Designing a minibinder against an Asp23/Gls24 family protein

The target was an Asp23/Gls24 family envelope stress response protein from Candidatus Caldatribacterium, possibly a single domain of it. Its site combined a helix, an exposed strand edge and neighboring loops.

Target sequence: MNTEKSPGFIRLSTTTIAEVAARAAVHIEGVRDDFERLLKAVELFRGEDALPHGEKVPLEAQDLVVRLRITVSASAPSFFLVAQRVQRSVFDALYSRLGIVPSRVHVEVQNVDWSDLDGRG

The starting binder, 71 residues long: QEEREFDAESISLDAPLVRLKGKARESGDKSLLRRFIANSLADEESAEAFEERLRERYGPEEAEELLRLAR

Predicted structure:
Amino acid sequence: MNTEKSPGFIRLSTTTIAEVAARAAVHIEGVRDDFERLLKAVELFRGEDALPHGEKVPLEAQDLVVRLRITVSASAPSFFLVAQRVQRSVFDALYSRLGIVPSRVHVEVQNVDWSDLDGRG
Amino acid sequence: QEEREFDAESISLDAPLVRLKGKARESGDKSLLRRFIANSLADEESAEAFEERLRERYGPEEAEELLRLAR
Repeated sequence: MNTEKSPGFIRLSTTTIAEVAARAAVHIEGVRDDFERLLKAVELFRGEDALPHGEKVPLEAQDLVVRLRITVSASAPSFFLVAQRVQRSVFDALYSRLGIVPSRVHVEVQNVDWSDLDGRG
Repeated sequence: QEEREFDAESISLDAPLVRLKGKARESGDKSLLRRFIANSLADEESAEAFEERLRERYGPEEAEELLRLAR
């Protein structure tokens, strides 16, 4: 009788988590990736263990890490600030939309899109 | 509550830096590398984190050489 679900046992699909993260990142000024590319670039971990998309995780997962790889525009005034804004946007979206507080949102600038500049040689 | 500095250690610019260092070495043209370093230093608060990350990754001598490109 005491096996009723508590808030800590609600589970979410890792696909849903990745979709919310990618959606939060795609609208940040300076991000050159589209939604589909960002979605495929989201990686989720619990501790050191990767979580494939489609798995279920409890809302209370305390060592959930979200890693997102992005491409930034060469015209951005600060690549670091673009990444920080992505990090914050993802963190805020996961909390507001899903009630998730990841232990870390890791943002890797994988590439700079230099095609925004002429004359690069 | 330190929103701008929430988790600077969870931000990485290493991949493009490595590629641009290689490109500069191969071509002798450091213009994109210089622009990358200058851009990474553009925000005063994040510049400190970027400099610390460079020193941690490459040691103080190489980090200073990279930073000098933007000065």

All structures and binding effects here were model predictions, and experiments might show otherwise. Mutations always refer to the binder, and the starting design served as the first lead.

1. Glu3Met + Asp43Leu changed two loop residues. Glu3 had no steady target contact, while Asp43 lay against target Leu81. Introducing the pair lowered predicted affinity. Leu43 touched target Ser78 and Leu81, but binder Asn39 lost its hydrogen bond to the backbone of target Pro77. A later variant tolerated that loss, so the cause remained unclear.

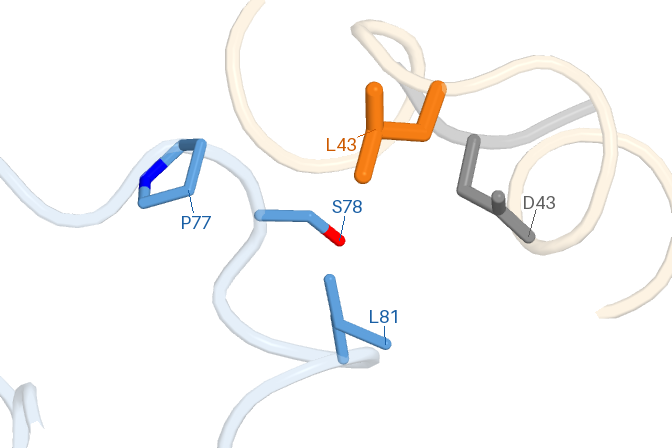
Asp43Leu near target Pro77, Ser78 and Leu81, with the old side chain gray, the new one orange and target residues blue. Only one of the repeated predictions is pictured each time, with dashes for its possible hydrogen bonds; a bond that most other predictions lack is treated as absent in the text.

2. In Ser10His + Arg19Thr, loop residue Ser10 had paired its backbone with target Val107 and hydrogen-bonded to Arg104, while Arg19, in helix 1, had bonded to target Gln110 and Asn111. Adding these mutations was expected to make little difference to binding. His10 kept only the backbone bond, and Thr19 made no steady contact, suggesting that the lost bonds were dispensable.

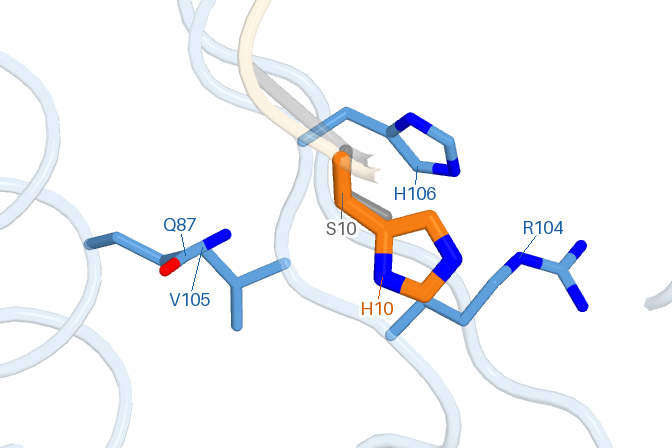
Ser10His beside target Gln87, Arg104, Val105 and His106.

3. Phe6Glu + Ala15Pro replaced a loop residue without steady contact and a helix 1 alanine touching target Gln110. Next to the current lead, the variant was predicted to bind about equally well. Pro15 also reached target Glu108, and Glu6 took over binder Asp7's salt bridge to target Arg104, perhaps an even trade.

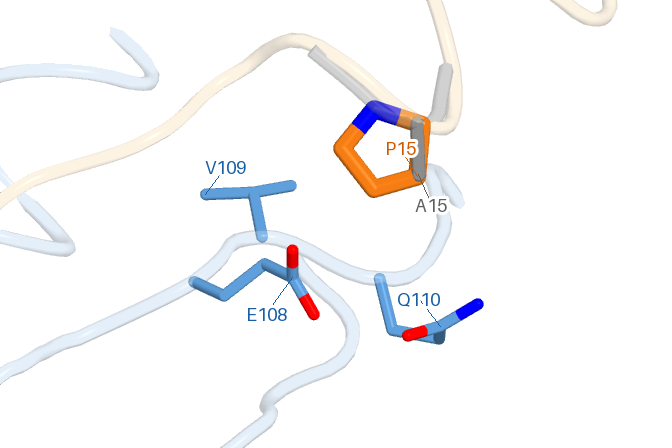
Ala15Pro with target Glu108, Val109 and Gln110.

4. Leu20Gln + Asn39Leu altered helices 1 and 2. Leu20 had rested on target Trp114, and Asn39 had hydrogen-bonded to the backbone of target Ala76, Pro77 and Phe79. Introducing both sharply lowered predicted affinity, and the binder could not be placed reliably. Either mismatch could have been responsible: glutamine put a polar group at a hydrophobic contact, and leucine's side chain could not form hydrogen bonds.

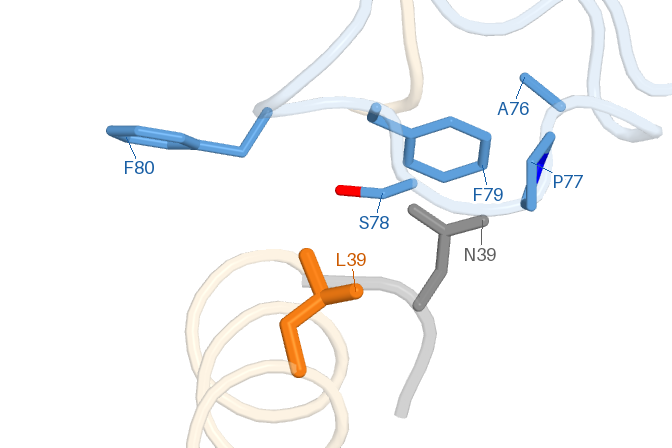
Asn39Leu, overlaid on the earlier design's pose, with target residues Ala76 through Phe80.

5. In Leu13Phe + Phe36Met, loop residue Leu13 had touched target Phe80 and Val109, and Phe36, in helix 2, had met target Phe79, Val112 and Trp114. Adding them was expected to make binding much weaker. Phe13 lost Val109 and Met36 lost Val112, suggesting that this patch needed the right shape as well as hydrophobicity.

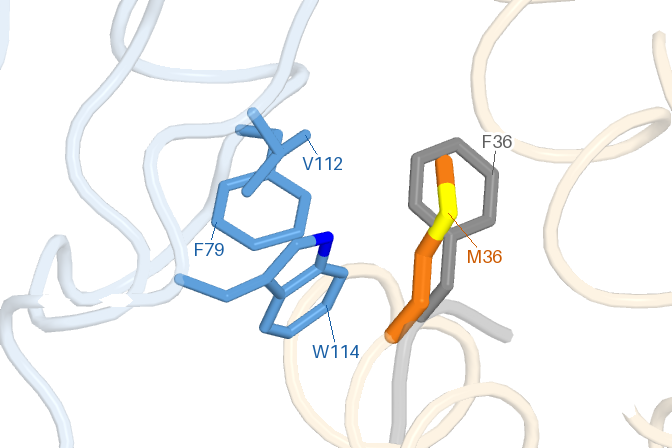
Phe36Met among target Phe79, Val112 and Trp114.

6. Arg4Gln + Phe6Tyr changed two N-terminal loop residues, neither steadily touching the target. Compared with the current lead, the variant bound about equally well in the model. The replacements made no steady contact either, which probably explained the tolerance.

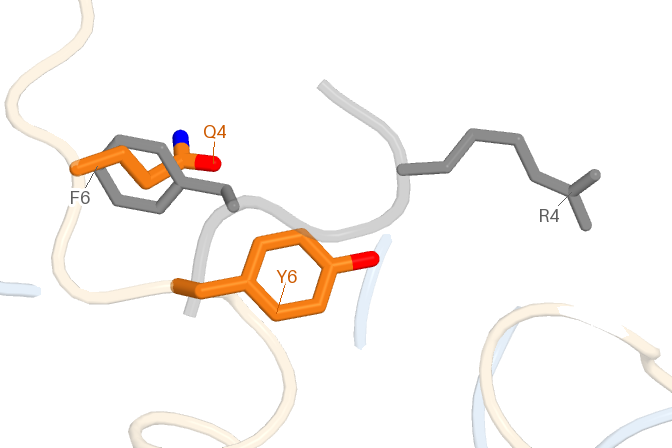
Phe6Tyr and Arg4Gln, with the old binder overlaid on the new pose and no target residue close enough to draw.

7. Glu3Arg + Leu20Pro replaced the unengaged Glu3 and the leucine against target Trp114. Introducing them greatly reduced predicted affinity and left the binding arrangement uncertain. Proline, lacking a backbone NH, may have disrupted helix 1, although the charge reversal at position 3 could also have contributed.

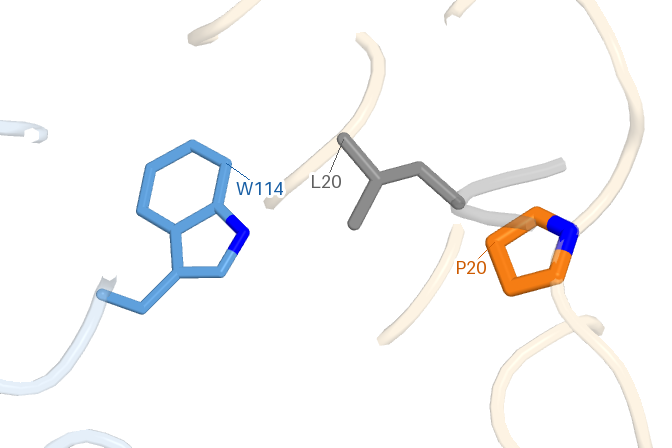
Leu20Pro, overlaid on the earlier design's pose, beside target Trp114.

8. In Arg4Glu + Ser12Gln, Arg4 had no steady partner, while loop residue Ser12 had paired its backbone with target Val107 and Val109 and touched Glu108. Adding the pair was expected to weaken binding. Gln12 kept all those contacts and Glu4 merely grazed target Arg104, so the contacts did not explain the decline.

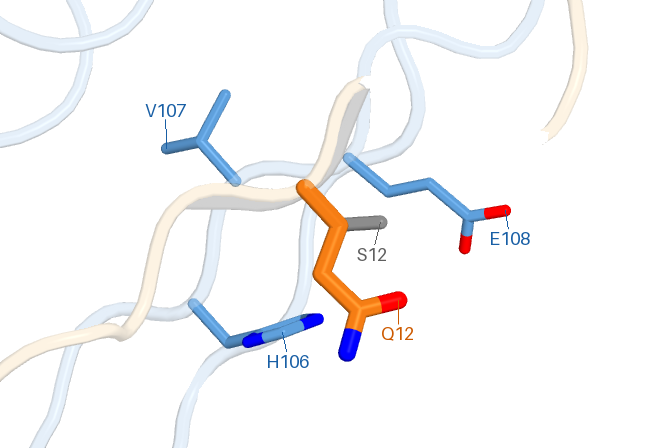
Ser12Gln along target His106, Val107 and Glu108.

9. Glu3Gly + Leu20Met again changed the free Glu3 and the partner of target Trp114. Next to the current lead, the variant was predicted to bind worse. Met20 still touched Trp114, while binder Asp7 lost its salt bridge. Flexible methionine may have fitted the ring less snugly, though glycine's effect could not be separated.

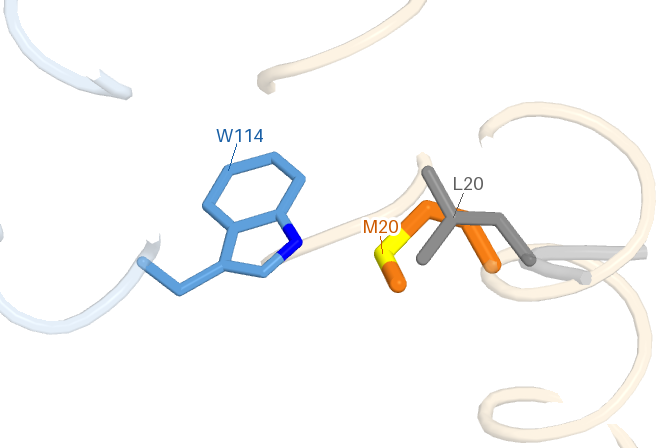
Leu20Met beside target Trp114.

10. Ala8Leu + Ser40Ala changed a loop alanine touching target Phe80 and a helix 2 serine without steady contact. Introducing both raised predicted affinity, and this variant became the current lead. Leu8 and Ala40 each only brushed Phe80, while binder Asp7 lost its salt bridge and Asn39 its bond to target Pro77. More nonpolar surroundings for Phe80, or alanine's preference for helices, may have helped, but the contacts gave no clear answer.

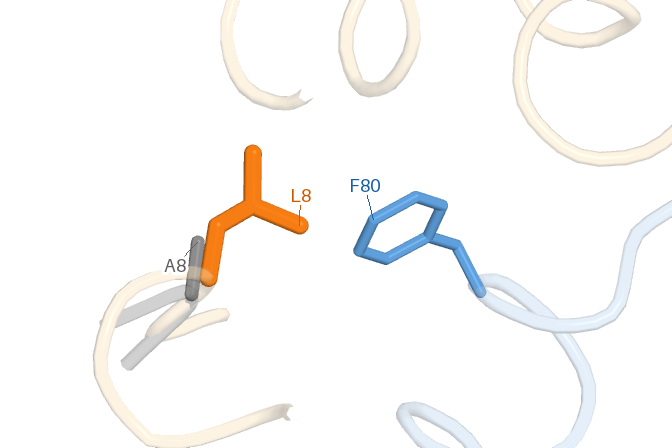
Ala8Leu beside target Phe80.

11. In Arg4Trp + Leu20Ile, Arg4 now sat near the like-charged target Arg88, and Leu20 still met target Trp114. Adding these mutations was expected to weaken binding greatly. Trp4 reached target Phe91 and Ile20 retained Trp114, but the binder shifted, losing contacts with target Leu81, Asn111 and Val112. Either the bulky tryptophan or the β-branched isoleucine may have displaced it.

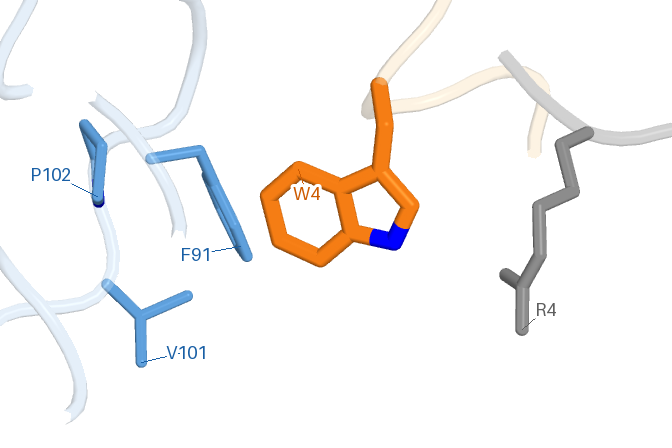
Arg4Trp near target Phe91, Val101 and Pro102, with the old binder overlaid on the new pose.

12. Phe6Thr + Leu32Val replaced the unengaged Phe6 and a helix 2 leucine touching target Trp114. Against the current lead, predicted binding was about the same. Thr6 stayed free and Val32 still reached Trp114, so a smaller hydrophobic side chain apparently sufficed there.

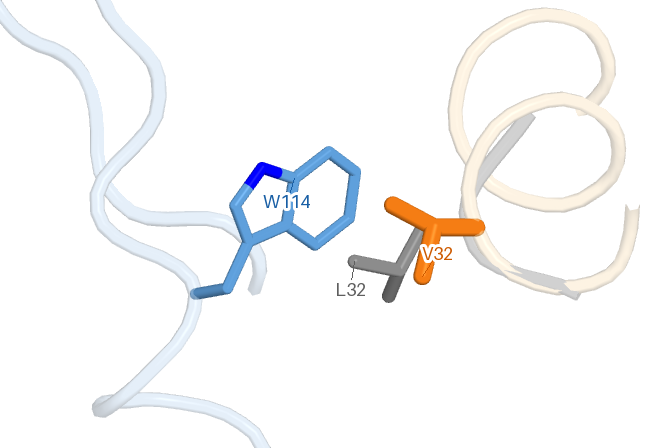
Leu32Val beside target Trp114.

13. Ile11Phe + Leu13Met altered the loop along the target's strand. Ile11 had touched target Phe80, Ala83 and Gln84, and Leu13 target Phe79, Phe80 and Val109. Introducing the pair lowered predicted affinity. Phe11 exchanged Gln84 for Val109, while Met13 and binder Phe50 both lost Phe80. The original branched side chains probably fitted around that ring better.

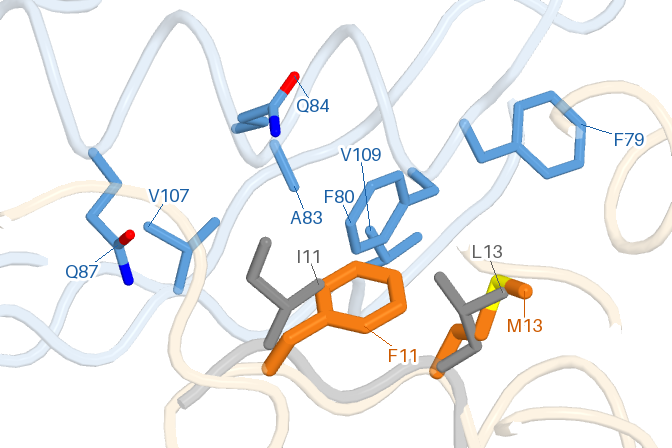
Ile11Phe and Leu13Met with target Phe79, Phe80, Ala83, Gln84, Gln87, Val107 and Val109.

14. In Glu2Pro + Ser10Asn, Glu2 had grazed target Arg88, while Ser10 had touched target Arg104 and His106 and paired with Val107. Adding them was expected to tighten binding, and the variant became the current lead, carrying four mutations. Pro2 made no steady contact. Asn10 kept serine's contacts and added hydrogen bonds to target Gln87, Arg104 and His106, while binder Leu8 settled onto target Phe80. The added bonds were a plausible cause, although Asn10 was never tested alone.

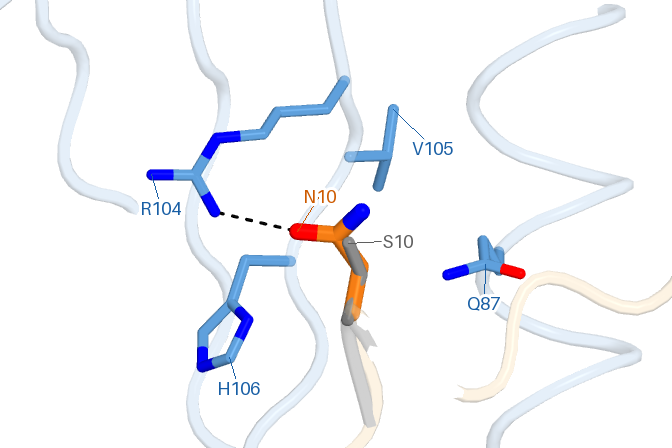
Ser10Asn beside target Gln87, Arg104, Val105 and His106.

15. Glu5Pro + Leu17Ala changed a loop residue and a helix 1 residue, neither in steady target contact. Next to the current lead, the variant was predicted to bind far worse. Both positions remained unengaged, but binder Phe6 moved toward target Phe91, Asp7 lost its hydrogen bond to target Gln87, and Leu8 left target Phe80. Proline may have redirected the loop, or alanine may have loosened the binder's own core.

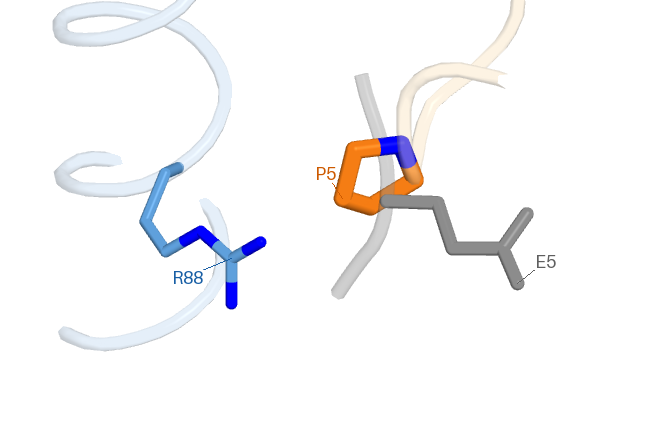
Glu5Pro near target Arg88.

16. Leu13Trp + Phe36Trp enlarged two residues that together had covered target Phe79, Phe80, Val109, Val112 and Trp114. Introducing both sharply lowered predicted affinity. Trp13 lost Val109, Trp36 exchanged Trp114 for Val109, and binder Asn39 stopped packing against Phe79. Two indole rings probably crowded the patch.

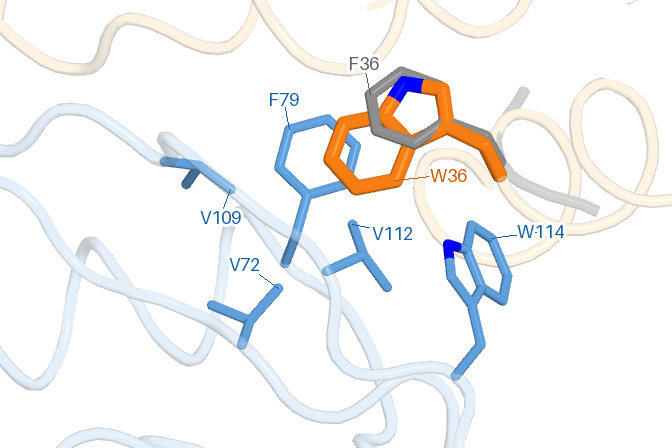
Leu13Trp's companion mutation, Phe36Trp, with target Val72, Phe79, Val109, Val112 and Trp114.

17. In Leu13Phe + Pro16Val, Leu13 had touched target Phe79, Phe80 and Val109, and Pro16, in helix 1, target Val109 and Val112. Adding them was expected to weaken binding. Phe13 kept all three partners, while Val16 traded Val112 for Asn111. Losing that hydrophobic contact may have mattered, as may the extra bulk at position 13.

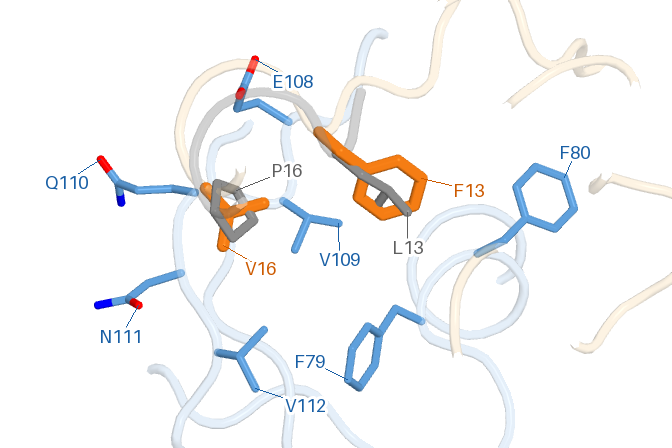
Leu13Phe and Pro16Val with target Phe79, Phe80 and Glu108 through Val112.

The best design was variant 14, carrying Glu2Pro + Ala8Leu + Ser10Asn + Ser40Ala. It was predicted to bind far better than the start, with a confidently modelled interface.

Final sequence: QPEREFDLENISLDAPLVRLKGKARESGDKSLLRRFIANALADEESAEAFEERLRERYGPEEAEELLRLAR

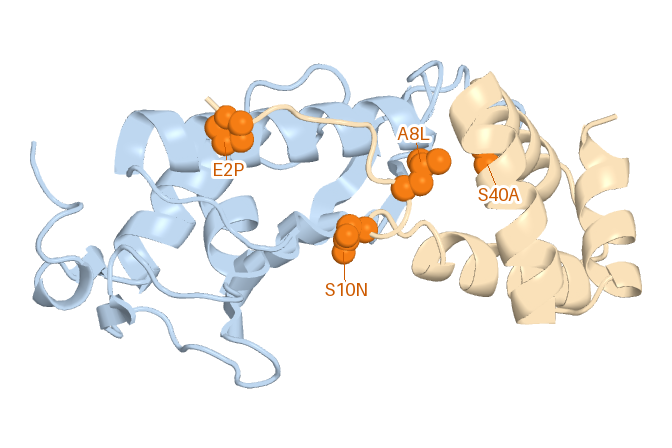
The final complex, with the target pale blue, the binder pale orange and side chains differing from the start as orange spheres.

The predictions favored a binder that paired with the target's strand and closely covered the hydrophobic surface beside it. Binder positions 10 and 12 supplied backbone hydrogen bonds to target Val107 and Val109, with asparagine at 10 adding polar contacts and serine retained at 12. Aliphatic Leu8, Ile11 and Leu13 surrounded target Phe80, Pro16 met Val109 and Val112, and aromatic Phe36 spanned Phe79, Val112 and Trp114. Target Trp114 was also served by Leu20 and by leucine or valine at 32, while Asn39's amide bonded to the backbone around target Ala76 and Phe79. Binder positions 6, 15 and 19 appeared more tolerant.

The predictions argued against replacing Leu13 or Leu20, even with other hydrophobic residues, against resizing Phe36 or removing Asn39's amide, and against assuming that residues without target contacts, such as Glu5 and Leu17, were free to change. Because every variant introduced two mutations, each of these single-position preferences remained an inference.